User: The target is a response regulator transcription factor from the Terrabacteria group, possibly just one domain of it.

Target sequence: MSQKPDSEQGGRLDRLTSREREILECIVGGQSNKEIAATLLISEKTVKNHVSNILRKLELADRTQAAIYALKRGVAGRRLNE

Starting antibody Fv, numbered sequentially along each chain: VH: QVQLQESGPGLVKPSETLSLTCTVSGGSIKSSYVYWGWIRQPPGKGLEWIGSIIYGGDPDYNPSLKSRVTISVDTSKNQFSLKMNSMTAADTAVYYCARSEIIISSSGGLPLIIFLDYWGQGTLVTVSS VL: QSALTQPPSVSGAPGQRVAISCTGSSANFRSSNSIHWYQQLPRTAPKLLIYGNSKRPSGVPDRFSGSQSGTSASLVITGLQPEDEADYFCQSYDTSNFITVFGTGTKVTVL

The predicted pose of the binder on its target:
Amino acid sequence: MSQKPDSEQGGRLDRLTSREREILECIVGGQSNKEIAATLLISEKTVKNHVSNILRKLELADRTQAAIYALKRGVAGRRLNE
Amino acid sequence: QVQLQESGPGLVKPSETLSLTCTVSGGSIKSSYVYWGWIRQPPGKGLEWIGSIIYGGDPDYNPSLKSRVTISVDTSKNQFSLKMNSMTAADTAVYYCARSEIIISSSGGLPLIIFLDYWGQGTLVTVSS
Amino acid sequence: QSALTQPPSVSGAPGQRVAISCTGSSANFRSSNSIHWYQQLPRTAPKLLIYGNSKRPSGVPDRFSGSQSGTSASLVITGLQPEDEADYFCQSYDTSNFITVFGTGTKVTVL
């Protein structure tokens, strides 16, 4: 009887679209929804919708959990430019 | 204001499993931006972090203890718990539960700043035949 | 990761200045690795004294100050008082391994 990991490295991150991954990188970088909206040139309402989809796809309850989940899987933070 | 209180046995026999519970009041175990953790201190010695958990996430453990430690959350009781298998005399210590604040910073290098802002009073666990 | 290194003890007379060092590897002190400090009075739980290298929580006297430079952090107590006799621990978070790291502890004795 062989045992295989239930998930690959990256796991649920593969469920994200490229836009959702960009937003997740901004979350890891500590950006607020308003800052993400400015960084990606989209509305704050659109950011909120993407965050909701990210949480659903990652099966997580809030953005703090998403940031920790992503960091542990090697996602680099995208910081707000200065 | 958040308060933490440890509960569990003060005496454990060698090879048995320690089971401790931390009751959280004045705040929710489901709170965002916090870790719930266990720290121990052998008499007259320093502090050793055992492990931490964020609600809904995977626990993190001290690598030297990881093989015999489990930390879990019971949201219905607003509690989190420590189980430590295969206790020996070297595990005699005061055990603390604590809350860590998590700050996700947009400045600097890595984004996590984690410090322990609330501590329980501690409970002495003695491992003796 | 290995513990952060602190001197085992320091002492001073009332009114004097004492400093406690906290040293580690470059991995412990990369940017964003803030150093925090805890005071543990005899037979009590530790209490947060300094966070984010230099910030004091409400109720902590300004004679306690912290700083960080390179791979070293320092807690300074000026105007040393008898009630400052306690153990002091620094702490960091190792973001590469996701672990909390305490210093070895320093006993402050007031002469």

Reply: All structures and binding outcomes here are computational predictions, not laboratory measurements.

User: What does heavy-chain Y33S do?

Reply: Predicted affinity rises, and this design becomes the parent. In CDR-H1, Y33 rests against the target's T64, whereas serine only grazes D62 and T64. Heavy-chain I104 also loses contact with T64. Lost contacts don't explain a gain, but a small side chain may fit more easily beside this helix.

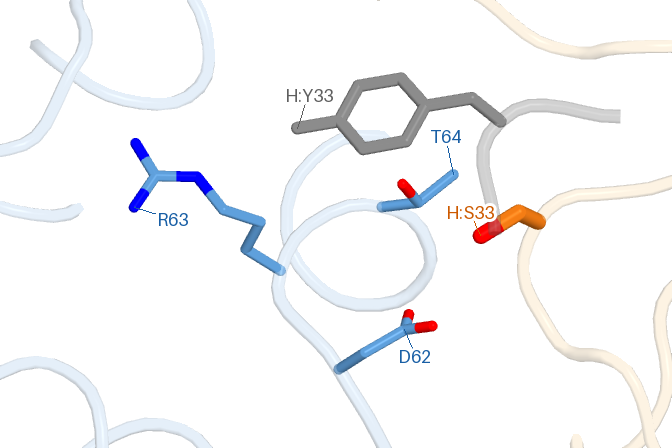
Heavy-chain Y33S near the target's D62, R63 and T64, with the old side chain gray, the new one orange and target residues blue. The close-ups each come from a single predicted structure, whose polar contacts are dashed; the discussion ignores those that don't recur across predictions.

User: What about heavy-chain S33F+S105F?

Reply: It ranks far worse than the parent, with no reliable binding arrangement predicted. S33 lightly touches the target's D62 and T64, while S105 in CDR-H3 skims G29, G30 and R79. Either ring might crowd its surroundings, but their effects can't be separated.

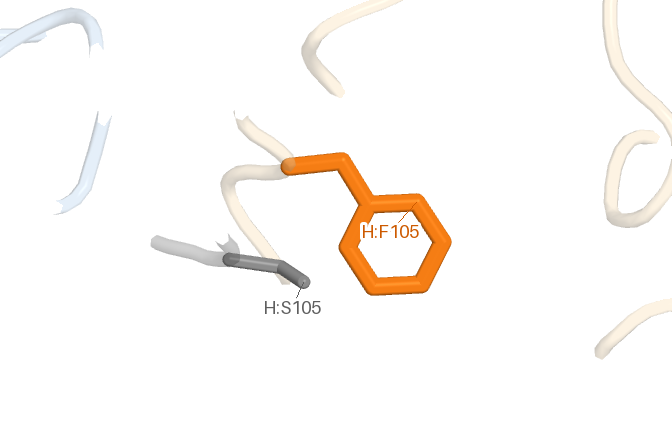
Heavy-chain S105F, with no target residue close enough to draw.

User: And heavy-chain L110E+P111R, both in CDR-H3?

Reply: This design ranks better and is the new parent. L110 only brushes the target's R79, but E110 hydrogen-bonds to it through the backbone. R111 lies against the target's L71, as proline does, and another backbone bond to R79 moves from heavy-chain G109 to G108. The pair may reshape the loop favorably, though neither change can be credited alone.

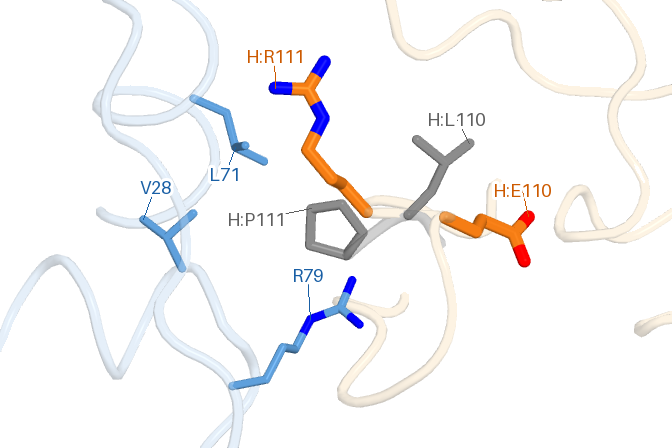
Heavy-chain L110E+P111R with the target's V28, L71 and R79.

User: How does heavy-chain S106G+L112D fare?

Reply: Predicted affinity falls sharply, and the model finds no convincing complex. In the parent's CDR-H3, S106 sits against the target's G30, and L112 covers I68 and L71. Placing a charge on that hydrophobic patch is a likely cost, although glycine could also loosen the loop.

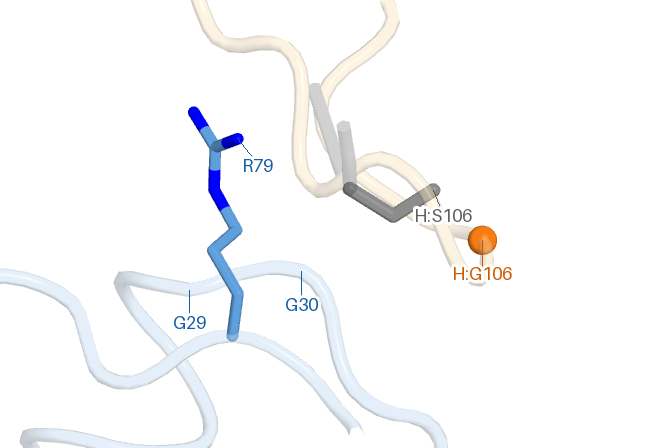
Heavy-chain S106G, overlaid on the parent's pose, with the target's G29, G30 and R79.

User: What happens with heavy-chain S33L+S105D?

Reply: The design ranks far worse, and its placement on the target is uncertain. In the current parent, S33 hydrogen-bonds to the target's T64, which leucine's side chain cannot do. S105 lies loosely along V28, G29, G30 and R79, where a charge might fit poorly. Either change could be responsible.

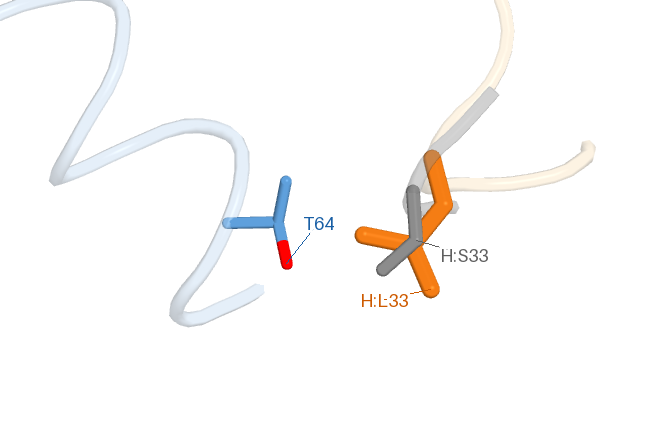
Heavy-chain S33L beside the target's T64.

User: What about heavy-chain S107N+G108A?

Reply: Predicted affinity is lower. Both original CDR-H3 residues form backbone hydrogen bonds to the target's R79, and their replacements merely graze it. Heavy-chain E110 loses its bond too, while I104 gains contact with the target's T64. The larger residues probably disturb the turn that presents the backbone to R79.

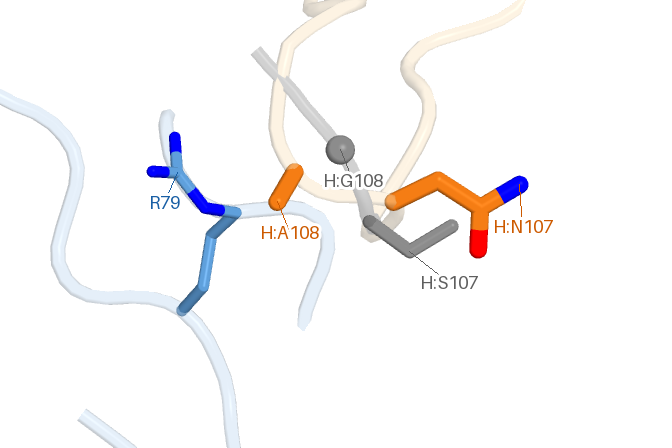
Heavy-chain S107N+G108A beside the target's R79.

User: Does heavy-chain G56V matter?

Reply: It ranks about the same, so the parent stays. G56 in CDR-H2 just reaches the target's L60, and valine brushes both L60 and Q65. Heavy-chain Y55 loses its backbone hydrogen bond to Q65. This edge of the interface seems tolerant.

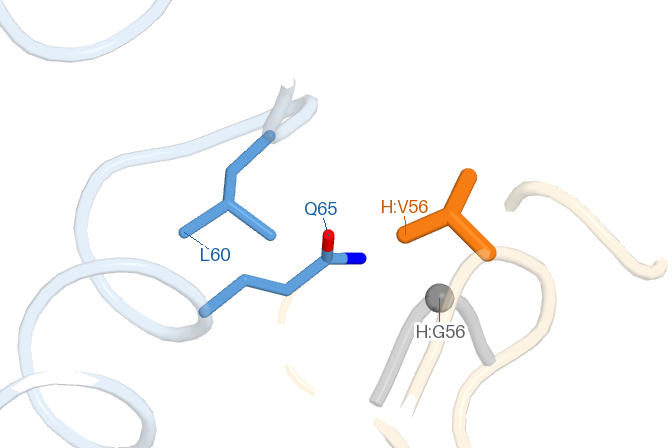
Heavy-chain G56V near the target's L60 and Q65.

User: And heavy-chain S32P+S106A?

Reply: Predicted affinity is essentially unchanged, and neither change is kept. In CDR-H1, proline retains the contact with the target's D62 but lacks S32's hydrogen bond. A106 meets the target's G30 as serine does, and heavy-chain S105 gains a backbone bond to R79. Neither serine hydroxyl appears essential, though a gain could mask a loss.

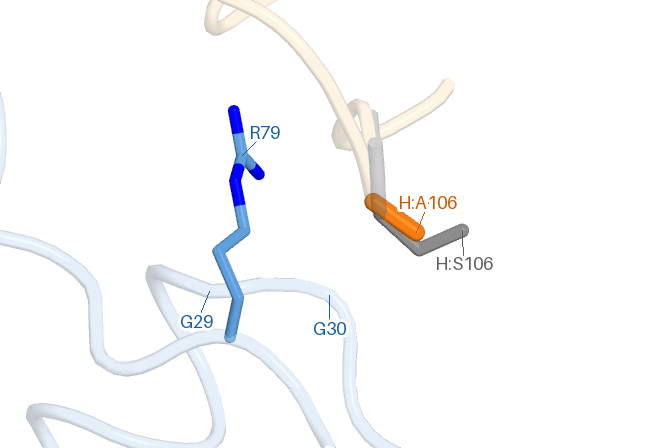
Heavy-chain S106A with the target's G29, G30 and R79.

User: What does heavy-chain S105T do?

Reply: It ranks level with the parent and isn't carried forward. Threonine turns a glancing contact with the target's R79 into a hydrogen bond, and heavy-chain I104 gains contact with T64. However, heavy-chain R111 now sits close to the target's R79, and repulsion between them may offset those gains.

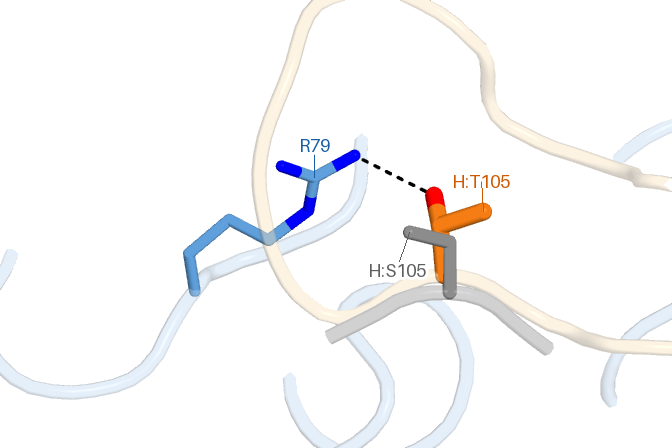
Heavy-chain S105T beside the target's R79.

User: How about heavy-chain S33Y+E110L?

Reply: Predicted affinity is far lower, and no dependable pose emerges. The changes replace S33, which hydrogen-bonds to the target's T64, and E110, whose backbone bonds to R79. Both restore starting residues, which do form an interface alongside heavy-chain P111, so their effect seems to depend on the surrounding sequence.

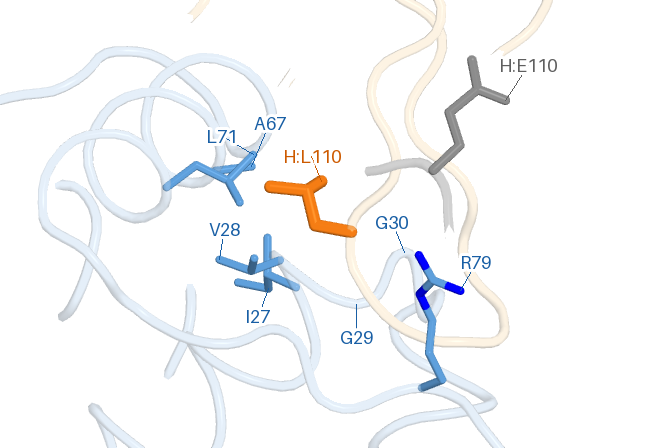
Heavy-chain E110L, overlaid on the parent's pose, with target residues including V28, L71 and R79.

User: What about heavy-chain Y35H + light-chain F98A?

Reply: This ranks far worse, and the antibody shifts on the target. Y35 in CDR-H1 skims the target's I68 and K72, while histidine hydrogen-bonds to K72. F98 in CDR-L3 covers the target's L71 and K72, but alanine reaches only K72.

Heavy-chain I102 leaves the target's T64, S106 leaves G30, and I104 moves from A67 to I68 and L71. Heavy-chain D58 gains a salt bridge to the target's R12. The aromatic pair probably helps hold the antibody in position, and the new polar contacts don't compensate.

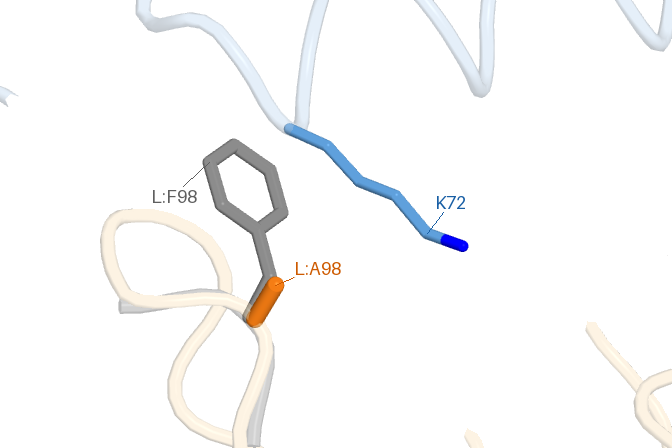
Light-chain F98A near the target's K72, with the parent overlaid on the new pose.

User: And heavy-chain S106E alone?

Reply: Predicted affinity falls. Glutamate still meets the target's G30, but heavy-chain S107 and E110 lose their backbone bonds to R79. A long, charged side chain seems to disturb the loop here, even with a positive target residue nearby.

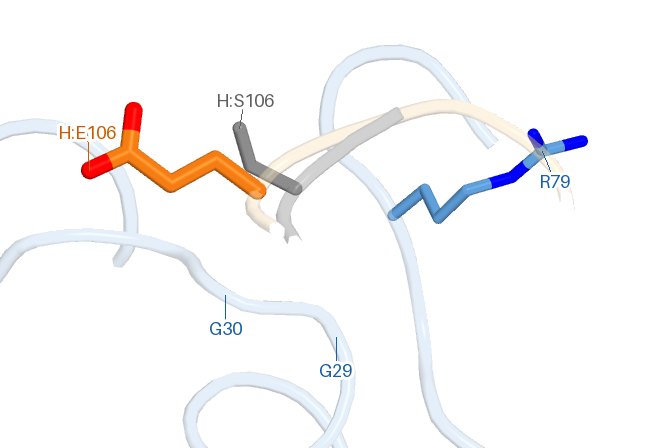
Heavy-chain S106E with the target's G29, G30 and R79.

User: What does heavy-chain I54F do?

Reply: It ranks better and takes over as parent. I54 in CDR-H2 makes only faint contact with the target's T64 and Q65, whereas phenylalanine lies against Q65 and I68. Heavy-chain Y55 also settles against the target's A61. The broad ring likely covers helix surface that isoleucine leaves open.

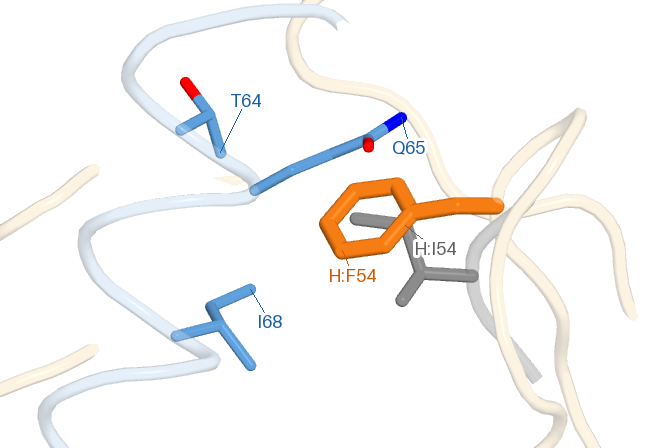
Heavy-chain I54F with the target's T64, Q65 and I68.

User: What about heavy-chain F54L+L112F?

Reply: Predicted affinity drops steeply. L54 still contacts the target's Q65 and I68, and F112 still contacts I68 and L71. However, heavy-chain Y35 and I102 lose the target's I68, and Y55 loses A61. Heavy-chain S106 gains a hydrogen bond to the target's E35, while R111 presses against the like-charged R79. Shape seems to matter here as well as hydrophobicity, though the cost can't be assigned to one change.

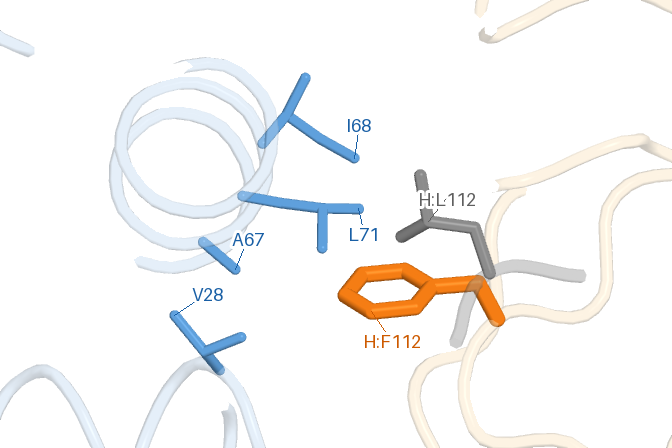
Heavy-chain L112F with the target's V28, A67, I68 and L71.

User: And heavy-chain G109A+R111Y?

Reply: Predicted affinity is higher, making this the parent. R111 rests against the target's L71, but tyrosine spreads across V28, L71, G77 and R79 and hydrogen-bonds to G77's backbone. A109, like glycine, only brushes R79, and heavy-chain S105 gains a backbone bond to that residue. The contacts point to tyrosine, which also removes a positive charge near R79, but it isn't tested alone.

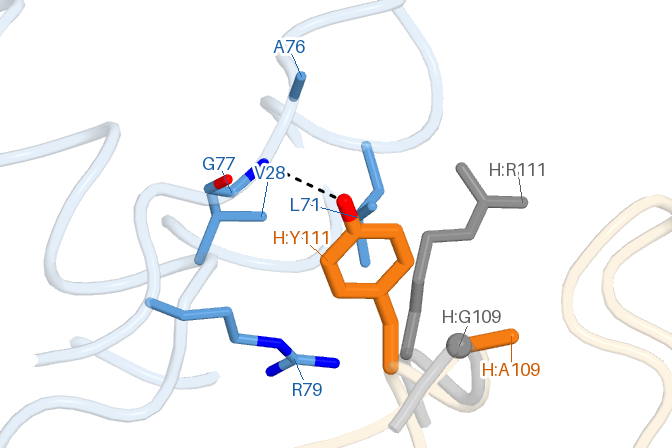
Heavy-chain G109A+R111Y with the target's V28, L71, A76, G77 and R79.

User: How does heavy-chain S106W+E110G fare?

Reply: The design ranks far worse. Tryptophan extends serine's contact with the target's G30 to V28 and G29, but G110 loses E110's backbone bond to R79 and has no stable target contact. Heavy-chain S105 and S107 lose their bonds to R79, and Y111 loses contact with it. Added bulk, added flexibility or both may distort the loop.

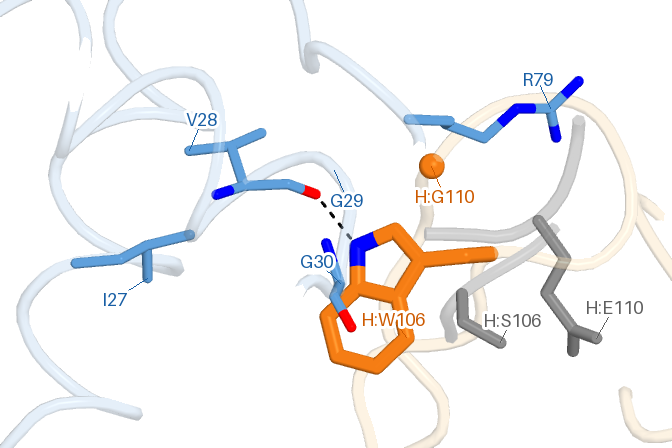
Heavy-chain S106W+E110G with the target's I27, V28, G29, G30 and R79.

User: What about heavy-chain Y35W+F54S?

Reply: It ranks worse than the parent. W35 keeps tyrosine's contact with the target's I68, but S54 loses I68 and only grazes Q65. Losing the phenylalanine ring is the likelier cause, though tryptophan may contribute.

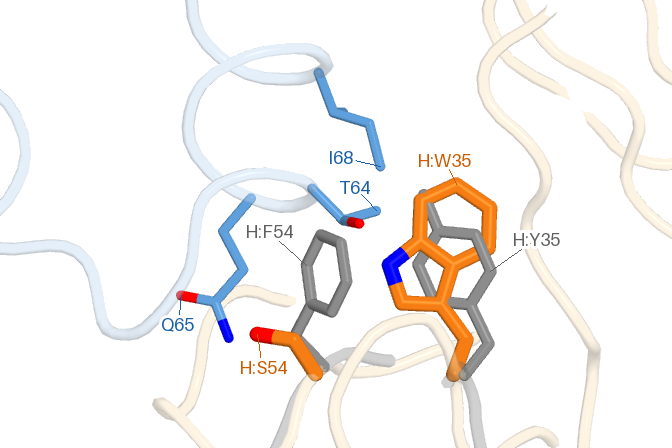
Heavy-chain Y35W+F54S with the target's T64, Q65 and I68.

User: Which design is best overall?

Reply: The one produced by heavy-chain G109A+R111Y. Relative to the start, it carries heavy-chain Y33S+I54F+G109A+L110E+P111Y and an unchanged light chain. It ranks far better than the start, and its interface is predicted with confidence.

Final sequence: VH: QVQLQESGPGLVKPSETLSLTCTVSGGSIKSSSVYWGWIRQPPGKGLEWIGSIFYGGDPDYNPSLKSRVTISVDTSKNQFSLKMNSMTAADTAVYYCARSEIIISSSGAEYLIIFLDYWGQGTLVTVSS VL: QSALTQPPSVSGAPGQRVAISCTGSSANFRSSNSIHWYQQLPRTAPKLLIYGNSKRPSGVPDRFSGSQSGTSASLVITGLQPEDEADYFCQSYDTSNFITVFGTGTKVTVL

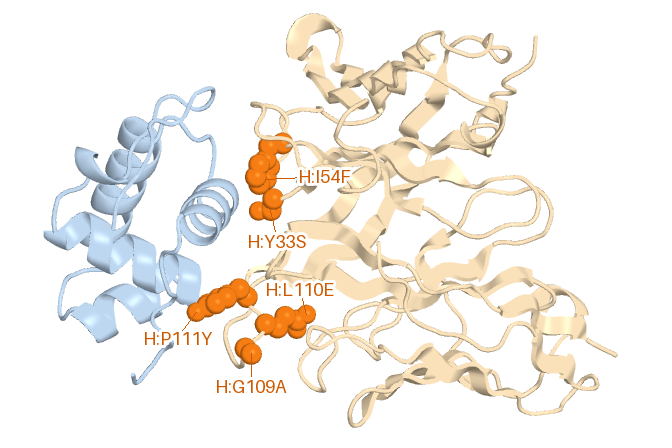
The final complex, with the target pale blue, the binder pale orange and side chains that differ from the start as orange spheres.

User: What does this target want from a binder?

Reply: The predictions favor well-fitted hydrophobic cover of the target's helix from T64 to K72. Heavy-chain Y35, F54, I102 and L112 gather around I68, heavy-chain I104 meets T64 and A67, and light-chain F98 covers L71 and K72. A small polar residue suits heavy-chain position 33 beside T64, and heavy-chain D60 supplies a salt bridge to K72.

They also favor a CDR-H3 that offers the target's R79 backbone hydrogen bonds, here from heavy-chain S105, S107, G108 and E110. Heavy-chain position 106 appears to suit serine or alanine against the target's G30, and position 111 a tyrosine reaching from V28 and L71 to G77 and R79.

The predictions argue against bulk at heavy-chain 33, a long or charged residue at 106, and changes that pull the loop's backbone from R79. Altering heavy-chain F54 or L112, or light-chain F98, also looks risky, although that evidence comes from paired changes.